# Editing an antibody against an Actinomadura GAF domain

The target is a GAF domain-containing protein from Actinomadura, possibly one domain of it: MSADQQAMLPEVRNMANGRGAGDGAHQAAGRLAGALRSMAVISRVDGAALMLAAEPSGLRAVGGSTREGLTLQYAQQLVQAGPALDAVSAGHPVAVDDLDGHPDRPGYARLALTAAPVRAVLAVPVHVGGEVVGALNFYQCTPCPWTSRQIALGEHLAETTADLLVRLAARPAAGDGAHGLP

The starting binder is an antibody Fv: VH: QVQLQESGPGLVKPSETLSLTCTVSGYSISSTDWWGWIRQPPGKGLEWIGSILGIGIATYNPSLKTRVTISVDTSKNQFSLKLSSVTAADTAVYYCARIDYDPDLFPAGFAGYFDIWGQGTMVTVSS VL: QSALTQPPSASGSPGQSVTISCTGTSSDIGGYDAVSWYQQHPGKAPKLMIYEVSKRPSGVPDRFSGSKSGNTASLTVSGLQAEDEADYYCSSVDSNDNYVFGGGTKLTVL

Folding the sequences together gives this model.
Amino acid sequence: MSADQQAMLPEVRNMANGRGAGDGAHQAAGRLAGALRSMAVISRVDGAALMLAAEPSGLRAVGGSTREGLTLQYAQQLVQAGPALDAVSAGHPVAVDDLDGHPDRPGYARLALTAAPVRAVLAVPVHVGGEVVGALNFYQCTPCPWTSRQIALGEHLAETTADLLVRLAARPAAGDGAHGLP
Amino acid sequence: QVQLQESGPGLVKPSETLSLTCTVSGYSISSTDWWGWIRQPPGKGLEWIGSILGIGIATYNPSLKTRVTISVDTSKNQFSLKLSSVTAADTAVYYCARIDYDPDLFPAGFAGYFDIWGQGTMVTVSS
Amino acid sequence: QSALTQPPSASGSPGQSVTISCTGTSSDIGGYDAVSWYQQHPGKAPKLMIYEVSKRPSGVPDRFSGSKSGNTASLTVSGLQAEDEADYYCSSVDSNDNYVFGGGTKLTVL
């Protein structure tokens, strides 16, 4: 882990709690959303979303490439259960091939299936400074037997997400408009 | 075309509960939509009361939070407002509205705008 | 909710431009690109005129424009017409995910 990541961990957590300051918040939001859209394209999935640990409520939805992804995040927040929370707790990826295929049909799956046709989820923990700060979620509107290659790509993209979060947390206010992914 | 219509009693006694329903036509309430209640006392400005996501997550104006409940019934394509312990200060025109948003804008799902409004219903609190 | 501050009135003659201000803080207007503007004629519901600072819904004429700088948003009505006489409200989200409105501006067309 880099000294820069460890030093920025408190600021990343402040961002998760909505305590950002100045004009930089607009650029942070746009860059996060753009990054999630690009990660969905790279992974060839229907979308990507991010949850970060937030005091006091546990994981909070902080971004999504689609409304369906945000709904999945809100479902997990509401019931305080789901693949993102499992990935954070376990410290490794959690893959759900079909939300409708679960014998128990957890409450978050029912809420997500009601709101949007999300069928498959890959949740990958995001590490900053050696600590898990959240989960990057990939999702499909069709059942998806997540392969080892897809999981490995997800882990790489979670590292990229960690670097982006650190850069976003470190930025002073700036007025230079939208910018591409790093 | 999407239309919203408020309904409920126009007169409510002090200390009782104001109860309104918004019926949505021409559009199915989905779990990803936000729906809001806004009021306007006579001769005064607009005040956001609260909002509800179609899956049942509600947020409320902190000044009203202890007295407000918003709920959704997707089977009837309706959402509702209850405001308890009313006083004359709660006399207002009550509007329901659809809230649209861009998932690309921070804070995700909360940077919305009221794109479709009902016609409003006057509620008078009178003893 | 901190109230957003608008002037209580504004006026102009037909064909002129009028700008209505809406001032908040770094925790609402300054912190987010979530400013919207609503037009309300007497006895009628508000109508969305501008969203996300500067975007116009379909059907709103391009003589209505929005902008912001720092903690202040602005609605500009150019080519003022008689039907523009109405109350105008700004709105934003704050850092606690609450919607807040300005106090309203009565625009008079002389």

The site combines helices, short strands and loops, offering both charged and nonpolar side chains. Binder residues carry H: (heavy chain) or L: (light chain), target residues have no prefix, and numbering is sequential along each chain. Every structure and outcome here is computed, not measured. Each variant is compared with the parent sequence, the best design up to that point.

## H:Tyr101Phe/L:Tyr32Asp

The starting antibody has no reliable placement on the target, so neither tyrosine has known partners. What comes of removing a hydroxyl in CDR-H3 and putting an acid in CDR-L1?

Prediction: Computed binding goes down. The variant also lacks a reliable placement, so contacts cannot explain why.

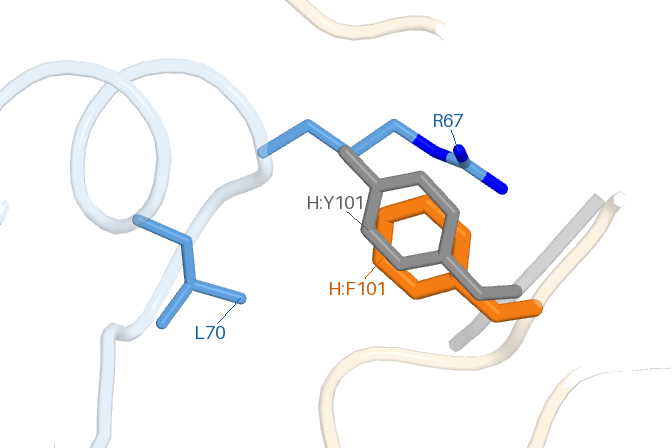
H:Tyr101Phe beside target Arg67 and Leu70, with the old side chain gray, the new one orange and target residues blue. In every panel, a dashed line is a polar contact in that particular model; some don't hold up in repeat predictions, and the text doesn't count them.

## H:Pro103Ile

This CDR-H3 proline likewise has no assignable contacts. How does a branched hydrocarbon fare in its place?

Prediction: The variant is predicted to bind more tightly and becomes the parent sequence. A defined pose emerges, with H:Ile103 against Thr66, Arg67 and Leu70. Isoleucine probably supplies nonpolar surface while relaxing proline's backbone constraint.

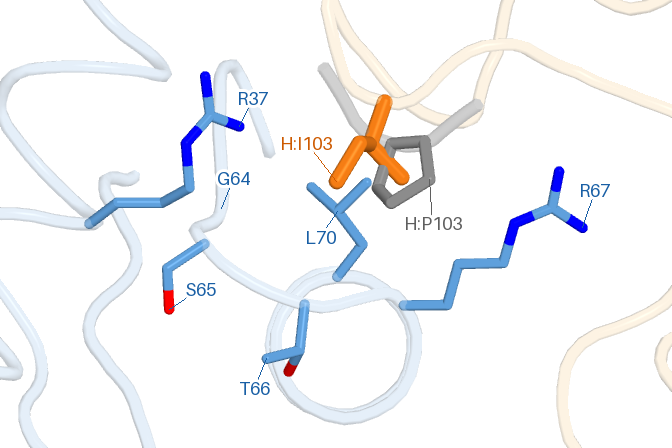
H:Pro103Ile with target Arg37, Gly64, Ser65, Thr66, Arg67 and Leu70.

## H:Thr59Ser/H:Tyr101Lys

H:Thr59 in CDR-H2 makes no consistent contact, while H:Tyr101 leans on Arg67 and hydrogen-bonds to it through the backbone. What do serine and lysine do here?

Prediction: Computed binding falls sharply, and the pose becomes uncertain. Lysine may be repelled by Arg67, though the serine could share the blame.

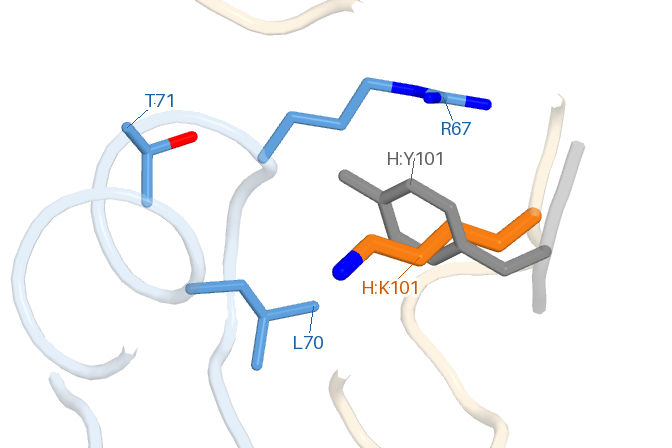
H:Tyr101Lys near target Arg67, Leu70 and Thr71.

## H:Gly109Ile/H:Phe110Pro

In CDR-H3, H:Gly109 grazes Leu70 and Tyr74, and H:Phe110 rests against Tyr74. What happens when the bulk moves one position earlier?

Prediction: The predicted effect is positive, and both edits are kept. H:Ile109 takes over the Tyr74 contact, while H:Pro110 has no stable partner. Both edits restrict the backbone, which may help shape the loop.

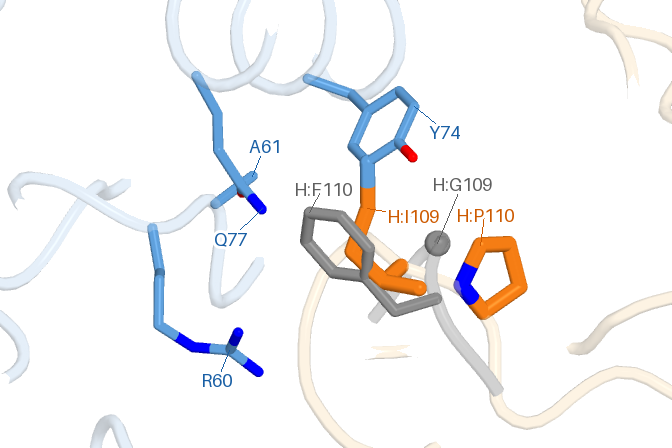
H:Gly109Ile/H:Phe110Pro with target Arg60, Ala61, Tyr74 and Gln77.

## H:Ala108Phe

H:Ala108 in CDR-H3 sits against Leu70. What difference does an aromatic ring make?

Prediction: Computed binding is essentially unchanged, and the parent sequence stays. The pose shifts and the ring meets His26, but H:Ile55 leaves Thr114 and L:Asp97 loses its salt bridge to Arg60. Gains and losses seem to cancel.

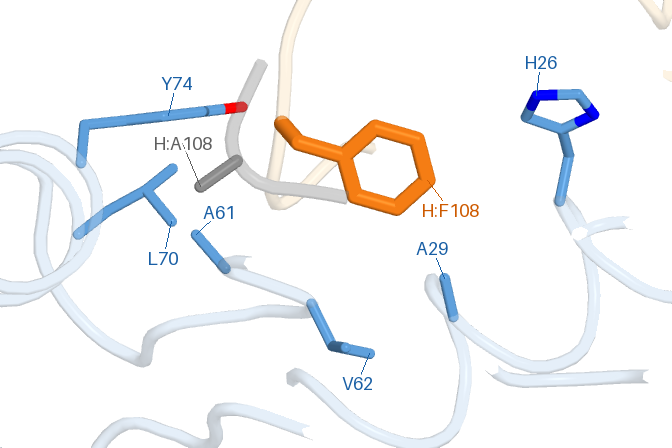
H:Ala108Phe among target His26, Ala29, Ala61, Val62, Leu70 and Tyr74.

## H:Thr32Gly/H:Ile109Val

H:Thr32 in CDR-H1 contacts Arg67 and Glu68, and H:Ile109 contacts Tyr74. What follows from shrinking both?

Prediction: The variant underperforms in silico. Glycine only brushes Thr71 and Thr114, and valine only Ala61 and Tyr74. The shifted pose adds contacts with Leu78, Arg110 and Thr114, apparently too little to repay the lost packing.

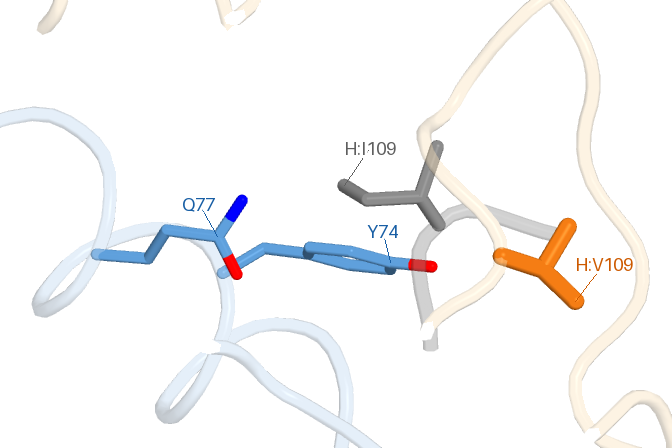
H:Ile109Val beside target Tyr74 and Gln77.

## H:Asp104Gly

H:Asp104 in CDR-H3 forms a salt bridge with Arg37. How does trading charge for flexibility turn out?

Prediction: The variant is predicted to bind much more weakly. Glycine merely skims Gly30, and H:Ile103 loses Leu70. This single edit suggests that the charge pair helps anchor the loop, although glycine's flexibility may also cost something.

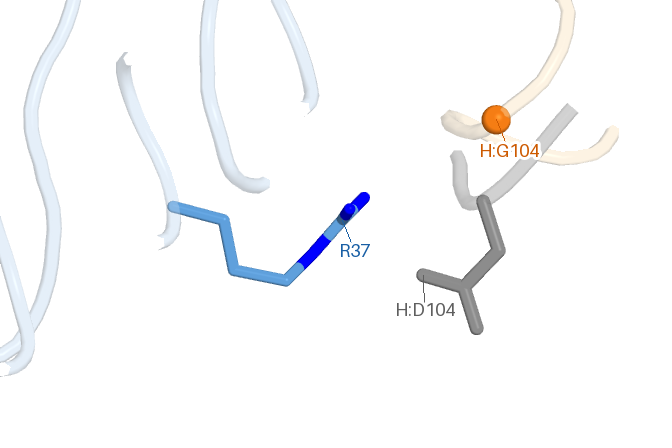
H:Asp104Gly near target Arg37, with the old binder laid onto the new pose.

## H:Leu105Pro/L:Gly30Ala

H:Leu105 in CDR-H3 lightly touches Ala29, and L:Gly30 in CDR-L1 has no regular partner. Does it matter what occupies these positions?

Prediction: The predicted effect is strongly negative, with no dependable pose left. The sparse original contacts do not explain this. Either edit might distort its loop by limiting backbone angles.

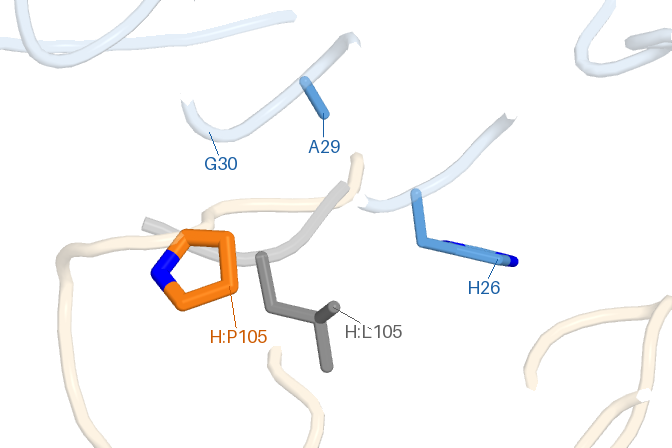
H:Leu105Pro with target His26, Ala29 and Gly30.

## H:Tyr101Met/L:Ser95Tyr

H:Tyr101 still holds Arg67 by packing and a backbone hydrogen bond, while L:Ser95 in CDR-L3 grazes Arg60. What if the first loses a ring and the second gains one?

Prediction: Computed binding drops steeply, and the antibody has no clear placement. Methionine may lack the flat face that suits arginine, or the new tyrosine may crowd its surroundings.

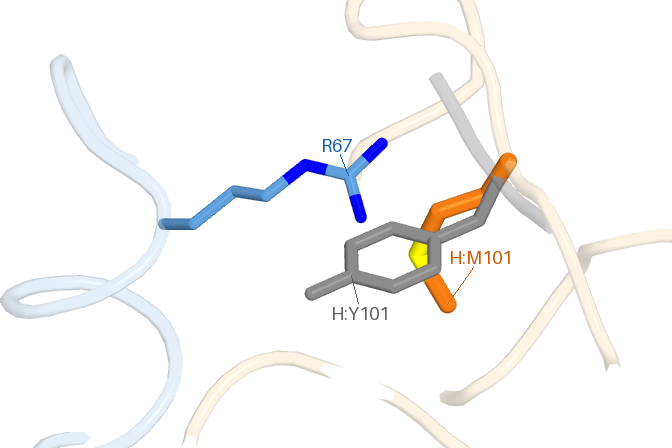
H:Tyr101Met near target Arg67, with the variant laid onto the earlier design's pose.

## H:Thr32Leu/L:Tyr32Thr

H:Thr32 lies against Arg67 and Glu68, and L:Tyr32 just reaches Asn17. What results from enlarging the former and trimming the latter?

Prediction: This pair underperforms badly in silico and leaves the pose unresolved. Since glycine also appeared in a losing variant, H:32 may prefer threonine's size and polarity, but neither edit there comes alone.

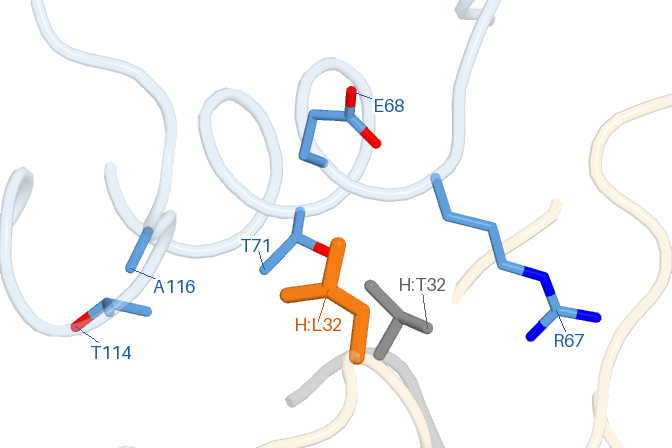
H:Thr32Leu among target Arg67, Glu68, Thr71, Thr114 and Ala116.

## H:Tyr101Trp/L:Tyr32Trp

These tyrosines are, respectively, bound to Arg67 and in faint contact with Asn17. How does tryptophan do at both?

Prediction: The variant outperforms the parent sequence in silico and replaces it. H:Trp101 keeps both Arg67 interactions and adds Leu70, while L:Trp32 only brushes Arg60. H:Ile103 trades Leu70 for Gly64, and H:Pro110 reaches Tyr74. The broader ring at H:101 is a plausible cause, though its contribution is not isolated.

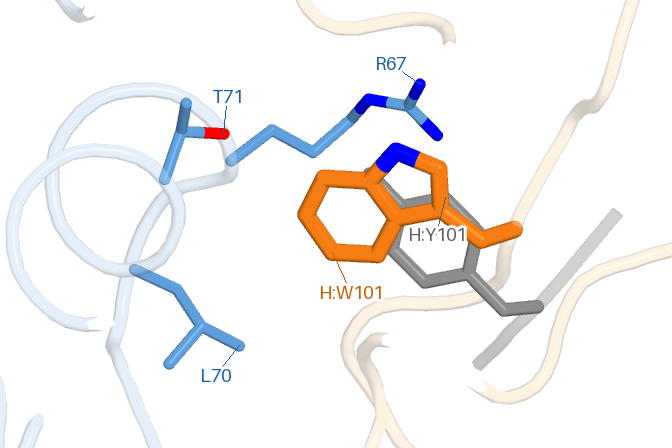
H:Tyr101Trp with target Arg67, Leu70 and Thr71.

## H:Thr59Ser/L:Ser95Ala

H:Thr59 now rests on Leu78, and L:Ser95 has no lasting contact. What is the effect of removing a methyl from one and a hydroxyl from the other?

Prediction: Computed binding goes down a long way. H:Ser59 keeps only a trace of the Leu78 contact, L:Ala95 grazes Arg60, and L:Asp97 loses its hydrogen bond to Tyr74. The methyl may provide packing, and the hydroxyl may support CDR-L3.

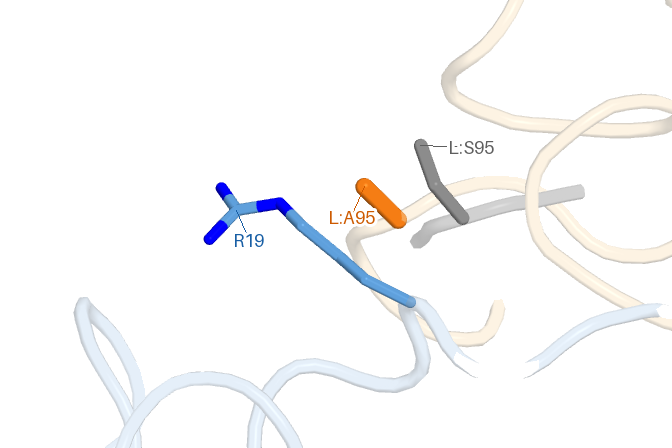
L:Ser95Ala with target Arg19.

## H:Trp101Asp

H:Trp101 covers Arg67 and Leu70, with its backbone hydrogen-bonded to the arginine. How does an acid compare beside this positive charge?

Prediction: Far weaker binding is predicted, and no trustworthy pose remains. Opposite charge evidently cannot replace the ring's broad surface. The lysine and methionine variants fit that reading, while the phenylalanine variant, with its second edit and unplaced parent, says little.

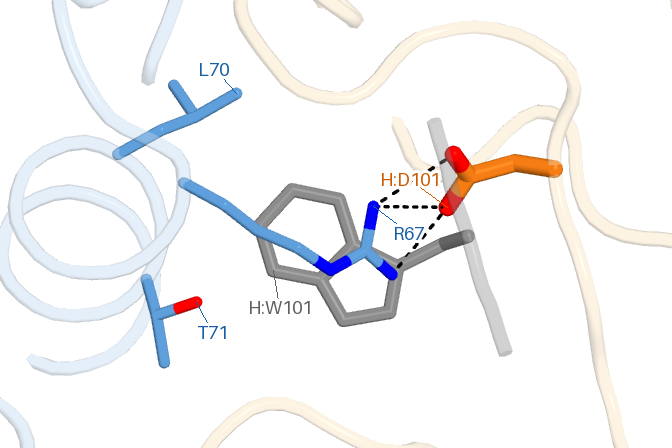
H:Trp101Asp beside target Arg67, Leu70 and Thr71.

## H:Leu53Tyr/H:Pro107Trp

H:Leu53 in CDR-H2 contacts Thr71, and H:Pro107 in CDR-H3 skims Arg60, Ala61 and Val62. What happens when both become aromatic?

Prediction: Computed binding goes up, and both edits are carried forward. In a shifted pose, H:Tyr53 meets Tyr74 and Leu78. H:Trp107 nestles among Met15, Ala28, Ala29, Leu32, Leu52, Val62 and Leu168, and forms a backbone-to-backbone hydrogen bond with Val62. H:Ser31 gains Ala116 and H:Trp34 bonds to Thr71, while H:Ile55 loses Thr114 and H:Phe106 loses Ala29 and Leu32. Filling this nonpolar pocket probably helps, though the edits cannot be separated.

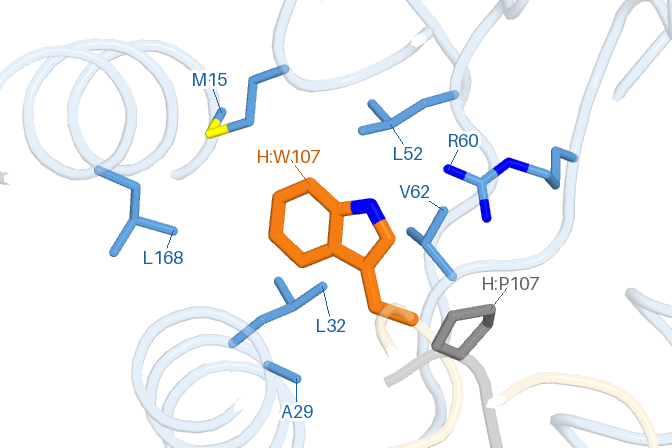
H:Pro107Trp among target Met15, Ala29, Leu32, Leu52, Arg60, Val62 and Leu168.

## What this target wants

That last variant is the best overall, with a confidently modelled interface and far better predicted binding than the start. It carries H:Leu53Tyr/H:Tyr101Trp/H:Pro103Ile/H:Pro107Trp/H:Gly109Ile/H:Phe110Pro/L:Tyr32Trp.

Its sequence is: VH: QVQLQESGPGLVKPSETLSLTCTVSGYSISSTDWWGWIRQPPGKGLEWIGSIYGIGIATYNPSLKTRVTISVDTSKNQFSLKLSSVTAADTAVYYCARIDWDIDLFWAIPAGYFDIWGQGTMVTVSS VL: QSALTQPPSASGSPGQSVTISCTGTSSDIGGWDAVSWYQQHPGKAPKLMIYEVSKRPSGVPDRFSGSKSGNTASLTVSGLQAEDEADYYCSSVDSNDNYVFGGGTKLTVL

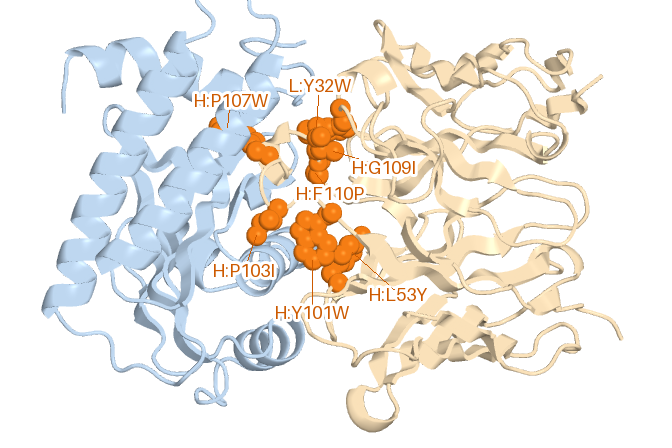
The final complex, with the target pale blue, the binder pale orange and side chains that differ from the start as orange spheres.

The predictions favor an interface led by CDR-H3: a large aromatic at H:101 against Arg67, a branched hydrocarbon at H:103 by Thr66 and Leu70, an acid at H:104 facing Arg37, and tryptophan at H:107 in the pocket around Leu32 and Val62. H:Asp100 adds a salt bridge to Arg67.

Around this core, they favor aromatic and nonpolar packing along Tyr74 and Leu78, from H:Trp34, H:Tyr53, H:Ile57, H:Thr59 and H:Phe106. The light chain adds hydrogen bonds, from CDR-L1 to the Arg19–His26 stretch and from L:Asp97 to Tyr74 and Gln77.

They most clearly disfavor replacing the ring at H:101 with an acid or the acid at H:104 with glycine. Paired edits also caution against changing the threonines at H:32 and H:59, replacing L:Ser95, or placing proline at H:105.